The target is a DP-EP family protein from Shewanella.

Target sequence: MSQFQATRDPLINLSIQINDGQAVFRYSKDGEPCHGNVEVYKAEAIRYQLIDTPDLVQFVGVGFLNPFNGNINSVLIEEGGRVVTINDLHKTAGIIKFQLILKYADHSVWLISPDPQIIDRED

Starting minibinder sequence: DELERYLKLFQLNKVTEKQKKRIREILKEYKKIEPRWIQMTAAPEGKVLVLLVSKKTGRLIVITVD

The predicted pose of the binder on its target:
């Protein structure tokens, strides 16, 4: 049974295309387009990974609208800025709205995602 | 203390007391515009960046703390 019960590691792939000053954010999970939201049923690490995105785009962090509801433990920037990890403690049910923050090259161009959500659901 | 909660959240363990004092002043000043969110990150040479977004305009404000 354990070999059929894959680890539910929330990994969202993010593709950012920048054309004529316009950034388009596309999320996918397991190869399927999605809205970038994550449903959380236990304490876990939520990861966003850049794919098909110019090499000079890097995560800087995450802006949380309500960071201190007890669920968000930490934010880590990994893989040379190509992954951001949000550690969710799953202490209470609720919704956390946030924006991903990225920079493009060293030219101080900042990219801010549309508002995905972490949805902490009752067990 | 609100600042210490942000430092823990963003894993900033090398922020000096002088920097903390300055960041607290920034937070107090910018609370007036009711920022959508606040982010803090390490910068080269031991500096700290404080990033905020205006709730009304969506404009990003970036402050470098020496």
């Amino acid at each position: 049974m354990s070999q059929f019960q894959a680890t539910r590691d929330p990994l969202i792939n993010l593709s950012i295309q920048i054309n004529d000053g316009q950034a388009v954010f596309r999320y996918s999970k397991d190869g399927e387009p999605c809205h970038g939201n994550v449903e959380v049923y236990k304490a876990e690490a939520i990861r966003y990974q850049l794919i098909d995105t110019p090499d000079l785009v890097q995560f800087v962090g995450v802006g949380f609208l309500n960071p201190f509801n007890g669920n968000i433990n930490s934010v880590l920037i990994e893989e040379g800025g190509r992954v951001v990890t949000i550690n969710d403690l799953h202490k209470t049910a609720g919704i956390i709205k946030f924006q991903l923050i990225l920079k493009y090259a060293d030219h101080s161009v900042w990219l801010i995602s549309p508002d995905p959500q972490i949805i902490d659901r009752e067990d | 203390d609100e600042l210490e909660r942000y430092l823990k959240l963003f894993q900033l363990n090398k922020v000096t007391e002088k920097q903390k004092k300055r960041i607290r002043e920034i937070l107090k000043e910018y609370k007036k515009i009711e920022p959508r969110w606040i982010q803090m990150t390490a910068a080269p040479e031991g500096k700290v960046l404080v990033l905020l977004v205006s709730k009304k305009t969506g404009r990003l404000i970036v402050i470098t703390v020496d």

Every structure and binding effect described here is computed, not measured.

The first mutant, p.Trp37Ile, has lower predicted affinity than the starting design, the initial incumbent. Trp37, on the binder's first strand, rests against target Gly63, Phe64, Gln99, Ile101 and Ile112 and hydrogen-bonds to Gln99. The mutant cannot be placed reliably, but isoleucine is probably too short to span this patch.

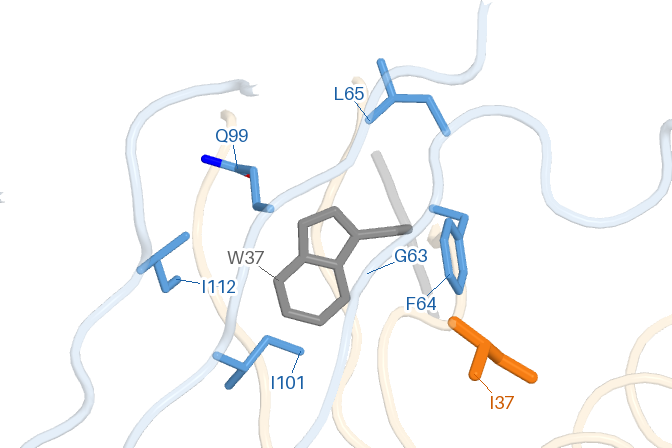
The p.Trp37Ile mutant is overlaid on the incumbent's pose near target Phe64 and Gln99, with the old side chain gray, the new one orange and target residues blue. Only one of the repeated predictions is pictured each time, with dashes for its possible hydrogen bonds; only those that persist from model to model count as bonds in the text.

With p.Arg36Tyr, predicted affinity decreases. Arg36, also on the binder's first strand, contacts target Leu65 and hydrogen-bonds to target Gln99. A rigid ring may fail to reproduce that bond, though the mutant's binding mode is uncertain.

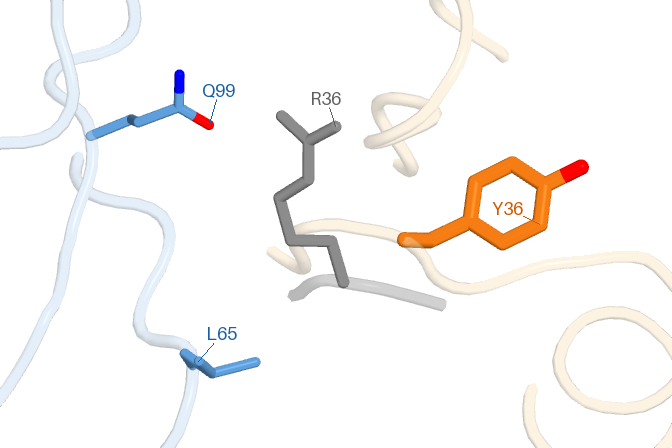
The p.Arg36Tyr change is shown beside target Leu65 and Gln99.

The p.Leu9Phe mutant underperforms in silico. Leu9, in the binder's first helix, meets target Ile72 and Ser74 and shares a backbone hydrogen bond with target Val75. No dependable complex emerges, and the ring may be too bulky where the backbones approach so closely.

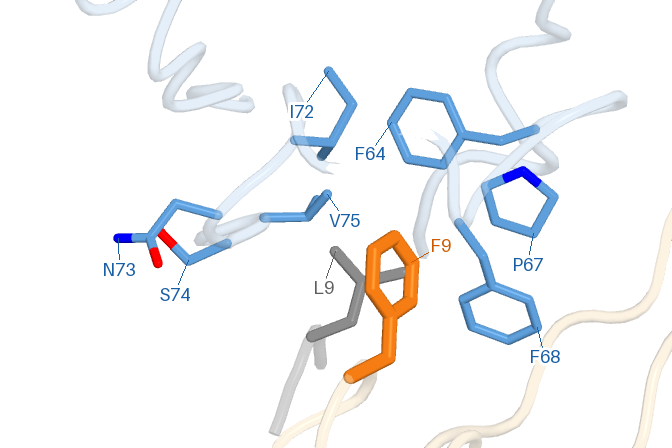
Target Ile72, Ser74 and Val75 surround p.Leu9Phe.

Predicted affinity is lower for p.Leu51Ala. Leu51, on the binder's second strand, lies against target Trp110. Alanine presumably gives up that hydrophobic contact, although its placement is unresolved.

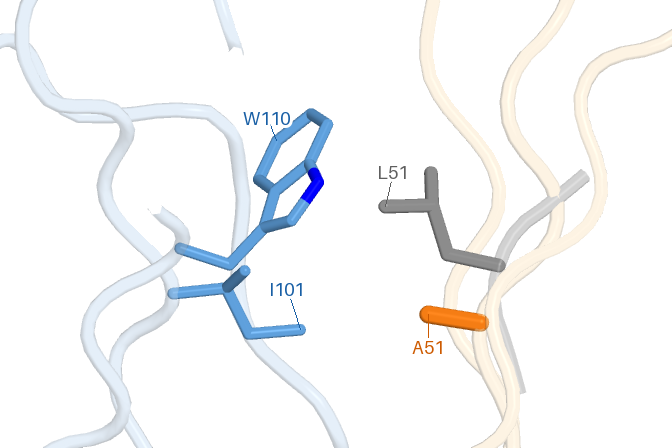
The p.Leu51Ala change appears with target Ile101 and Trp110.

With p.Thr41Leu, predicted affinity is about the same, and the incumbent stays. Either side chain at this first-strand position reaches target Val60. Elsewhere, binder Trp37 gains contact with target Leu65, while binder Leu9 loses target Ser74 and its backbone bond to target Val75. These shifts may offset each other.

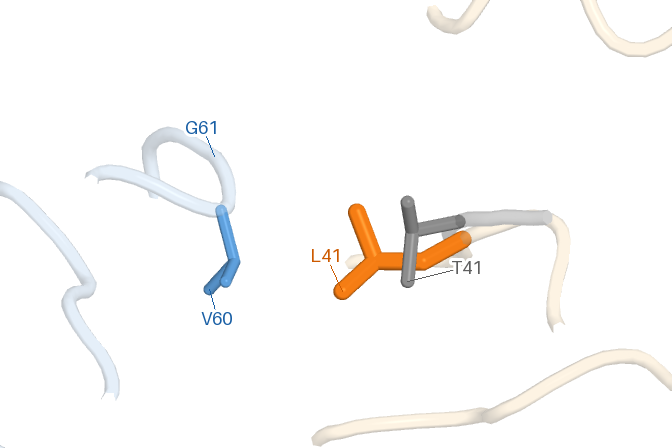
Target Val60 and Gly61 are drawn beside p.Thr41Leu.

For p.Arg36His, predicted affinity decreases. Histidine may lack the reach that lets binder Arg36 engage target Leu65 and Gln99, but there is no trustworthy model to confirm this.

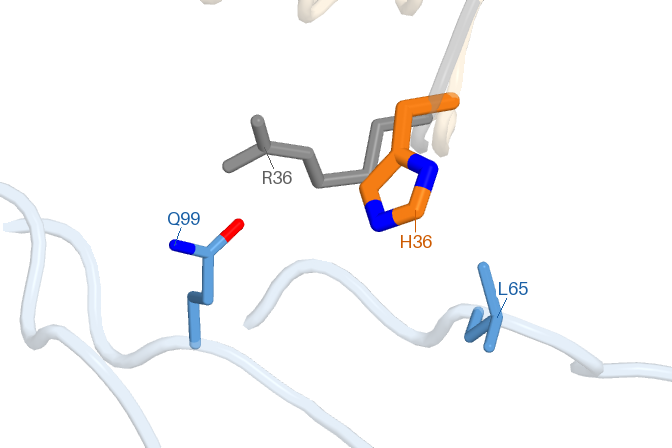
The p.Arg36His change is shown with target Leu65 and Gln99.

The mutant p.Arg5Phe + p.Leu9Phe + p.Leu51Ile underperforms in silico. In the incumbent, helix residues Arg5 and Leu9 contact target Phe68 and Ile72 respectively, and binder Leu51 contacts target Trp110. The new arrangement is uncertain. Since p.Leu9Phe is unfavorable alone, it is a plausible contributor, but the other changes cannot be judged separately.

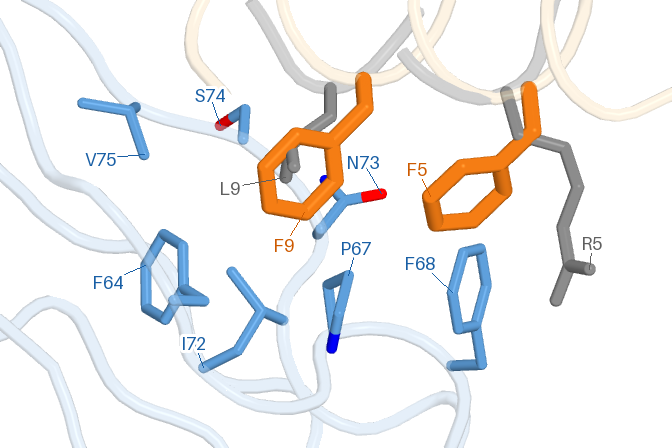
The p.Arg5Phe and p.Leu9Phe changes appear near target Phe68, Ile72 and Val75.

Predicted affinity is far lower for p.Leu9Lys + p.Trp37Arg + p.Leu60Ile. Two hydrophobic binder residues become charged, and third-strand Leu60, which contacts target Trp110, changes shape. Burying charge could be costly, but without a credible complex no single change can be blamed.

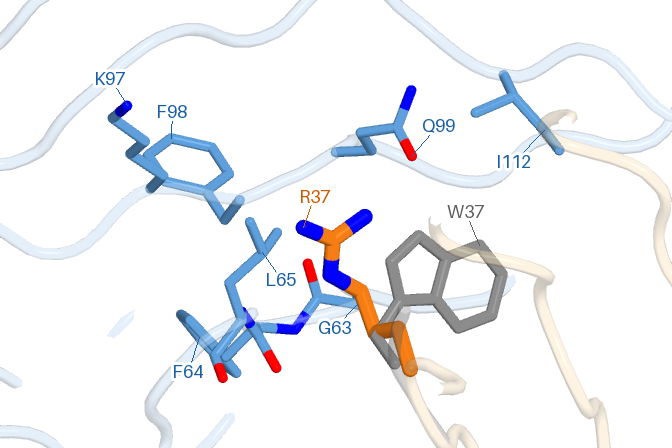
The p.Trp37Arg change is overlaid on the incumbent's pose near target Phe64, Lys97 and Gln99.

With p.Phe10Ser, predicted affinity increases greatly, and this mutant becomes the incumbent. Phe10, in the binder's first helix, sits against target Val75, which serine only grazes. Reduced contact does not explain the gain. The ring may hinder seating of the helix in this particular sequence context.

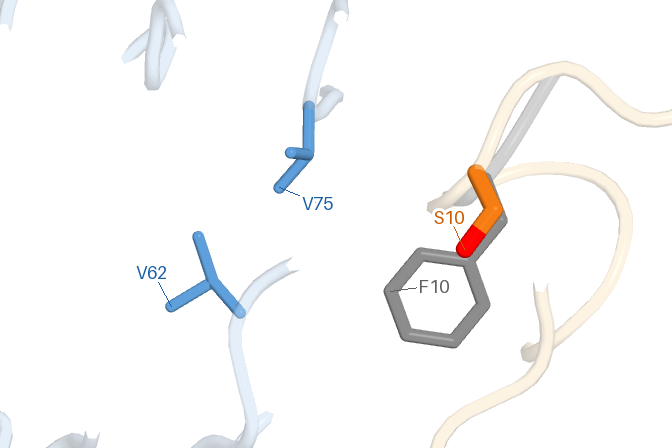
Target Val62 and Val75 are drawn with p.Phe10Ser.

On the Ser10 background, p.Trp37Ile sharply decreases predicted affinity. Binder Trp37 still covers target Gly63, Phe64, Gln99 and Ile101 in the incumbent and hydrogen-bonds to Gln99. The mutant again finds no convincing placement, reinforcing the inference that a short, branched side chain cannot serve here.

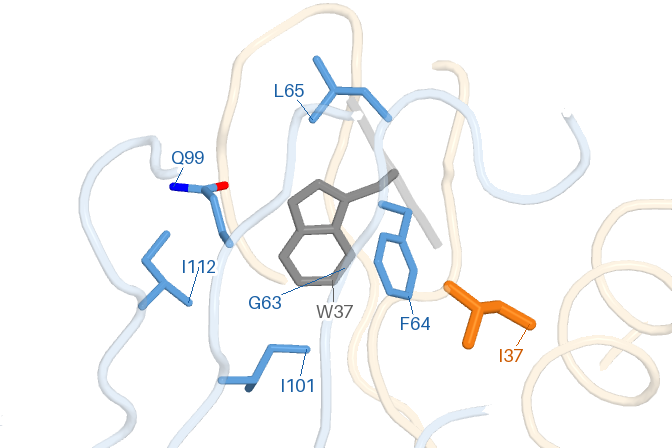
The p.Trp37Ile mutant is laid onto the incumbent's pose beside target Phe64, Gln99 and Ile101.

The p.Gln39Ala mutant outperforms the incumbent in silico and replaces it. Gln39, on the binder's first strand, hydrogen-bonds to the backbone of target Val62 and contacts target Ile101. Alanine merely brushes these residues and target Gly63. The bond may be worth less than the cost of fitting a longer, polar side chain against this hydrophobic surface.

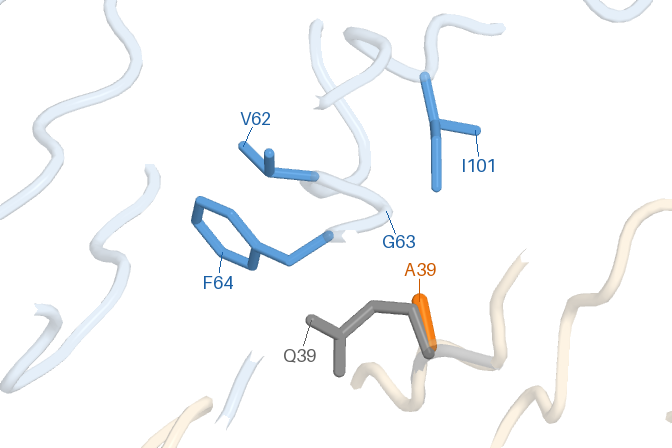
The p.Gln39Ala change is shown with target Val62, Gly63 and Ile101.

Predicted affinity is higher for p.Leu9Ile + p.Ser10Phe + p.Arg36Tyr, and all three changes carry forward. Binder Ile9 keeps target Ile72 and the backbone bond to Val75, while trading target Phe64 and Ser74 for the loop residues Pro67 and Phe68. Binder Phe10 now meets target Phe64, and binder Tyr36 only skims target Phe64 and Leu65. Binder Glu2 and Tyr6 gain target Phe68 and Pro67 respectively. Binder Trp37 gains target Lys97 but loses Ile101 and the Gln99 hydrogen bond, and binder Thr41 loses its bond to the backbone of target Val60.

The helix seems to settle differently against the target loop. That could explain why binder Phe10 and Tyr36, both unfavorable earlier, are now accommodated, though no single change can take the credit.

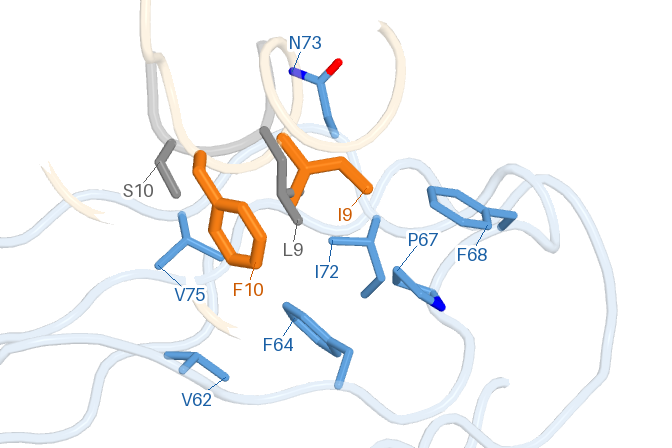
The p.Leu9Ile and p.Ser10Phe changes appear among target Phe64, Pro67, Phe68 and Ile72.

With p.Trp37Arg, predicted affinity is essentially unchanged, so tryptophan stays. Arginine preserves contact with target Gly63, Phe64, Leu65, Phe98 and Gln99, loses Lys97, and adds a hydrogen bond to Gln99 and a salt bridge to target Asp115. Its long chain and charged tip apparently compensate for the ring. Nearby, binder Ala39 and Val53 gain contacts, while binder Lys55 loses target Leu65.

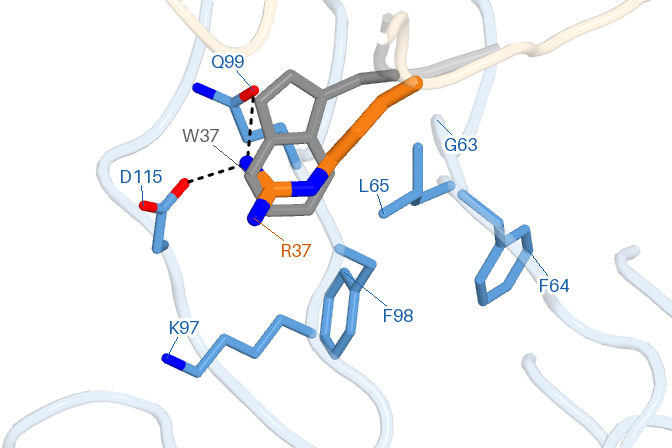
Target Phe64, Gln99 and Asp115 are drawn around p.Trp37Arg.

The p.Ala39Phe mutant underperforms by a wide margin in silico. Where alanine makes little contact, the ring presses against target Val60, Gly61, Val62 and Ile101. Although some contacts form elsewhere, binder Ile9, Trp37 and Val62 lose target Phe68, Lys97 and Trp110 respectively, and binder Lys55 approaches the like-charged target Lys97. The added bulk probably levers the interface out of position.

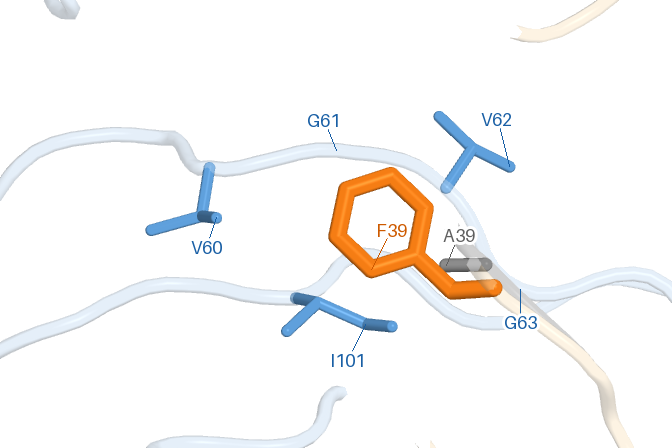
The p.Ala39Phe change is shown beside target Val60, Val62 and Ile101.

For p.Ile9Trp + p.Phe10Ile + p.Trp37Ser, predicted affinity decreases steeply. The changes alter the helix residues facing target Phe64, Pro67, Phe68 and Ile72, and remove the ring covering target Gly63 and Gln99. The complex cannot be modelled reliably. Crowding at binder position 9 and a gap at 37 are both plausible, but cannot be separated.

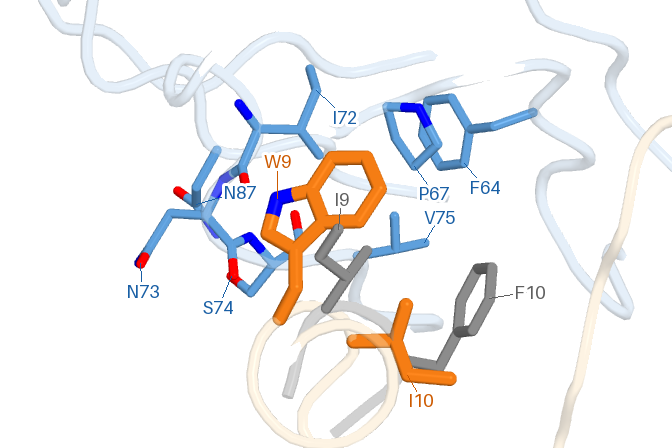
The p.Ile9Trp and p.Phe10Ile changes are overlaid on the incumbent's pose near target Phe64, Pro67 and Ile72.

Predicted affinity is much lower with p.Ile38Lys. Ile38, on the binder's first strand, forms a backbone hydrogen bond with target Phe64. Lysine loses it and stays at the fringe of target Gly63 and Phe64. A β-branched hydrophobic residue probably holds the strand in its pairing geometry better than a flexible, charged one.

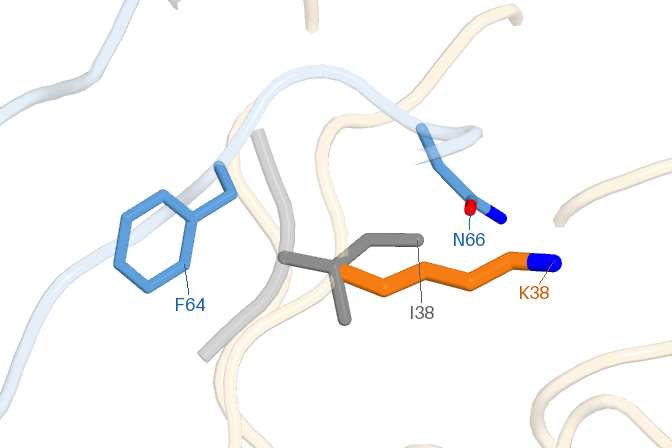
Target Phe64 and Asn66 are drawn beside p.Ile38Lys.

The p.Glu2Leu mutant underperforms in silico. Both side chains, near the start of the binder's first helix, contact target Phe68. Binder Trp37 loses target Lys97, but the local contacts offer no clear explanation.

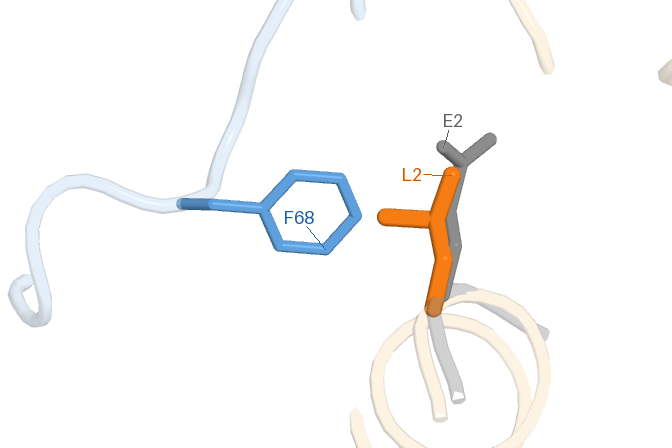
The p.Glu2Leu change appears next to target Phe68.

With p.Ile38Val, predicted affinity holds about level, and the incumbent is retained. Valine preserves the backbone bond to target Phe64, consistent with a preference for β-branched hydrophobic residues at this binder position.

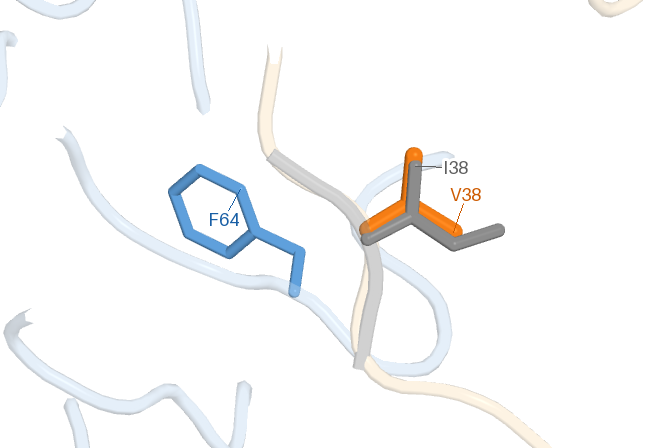
The p.Ile38Val change is shown with target Phe64.

The best design overall is p.Leu9Ile + p.Arg36Tyr + p.Gln39Ala, with binder position 10 back at its original phenylalanine. Its predicted affinity is far higher than the starting design's, and its interface is modelled with confidence.

Final sequence: DELERYLKIFQLNKVTEKQKKRIREILKEYKKIEPYWIAMTAAPEGKVLVLLVSKKTGRLIVITVD

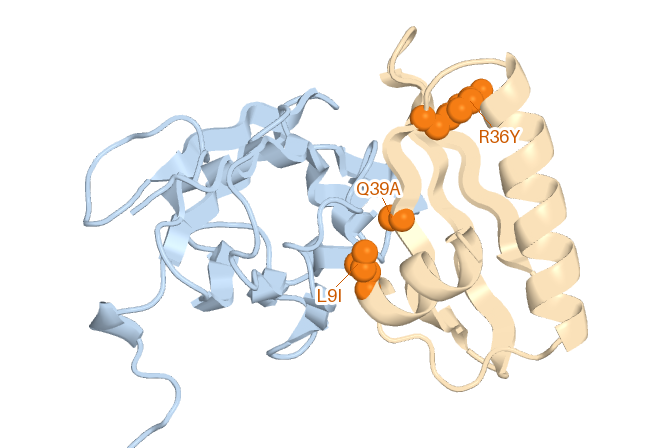
The final complex shows the target in pale blue and the binder in pale orange, with p.Leu9Ile, p.Arg36Tyr and p.Gln39Ala as orange spheres.

Against this target, the predictions favor a binder strand that pairs with the backbone of target Phe64. Binder position 37 needs a long or broad side chain reaching target Gly63, Phe64 and Gln99: tryptophan or, in the final background, arginine. Binder position 38 suits isoleucine or valine, and 39 does best as a small alanine.

In the binder's helix, the favored combination sets Ile9 against target Pro67, Phe68 and Ile72, with a backbone bond to target Val75, and Phe10 against target Phe64. Binder Glu2, Arg5 and Tyr6 gather around target Phe68, while hydrophobic binder Leu51, Leu60 and Val62 cover target Trp110. Binder Phe10 and Tyr36 depend on context and are supported only together with Ile9 on the Ala39 background.

The predictions argue against isoleucine at binder position 37, lysine at 38, phenylalanine at 9 or 39, leucine at 2 and alanine at 51. Extra contacts or hydrogen bonds alone are a poor guide to predicted affinity here, and the fit of helix and strand together appears to matter more.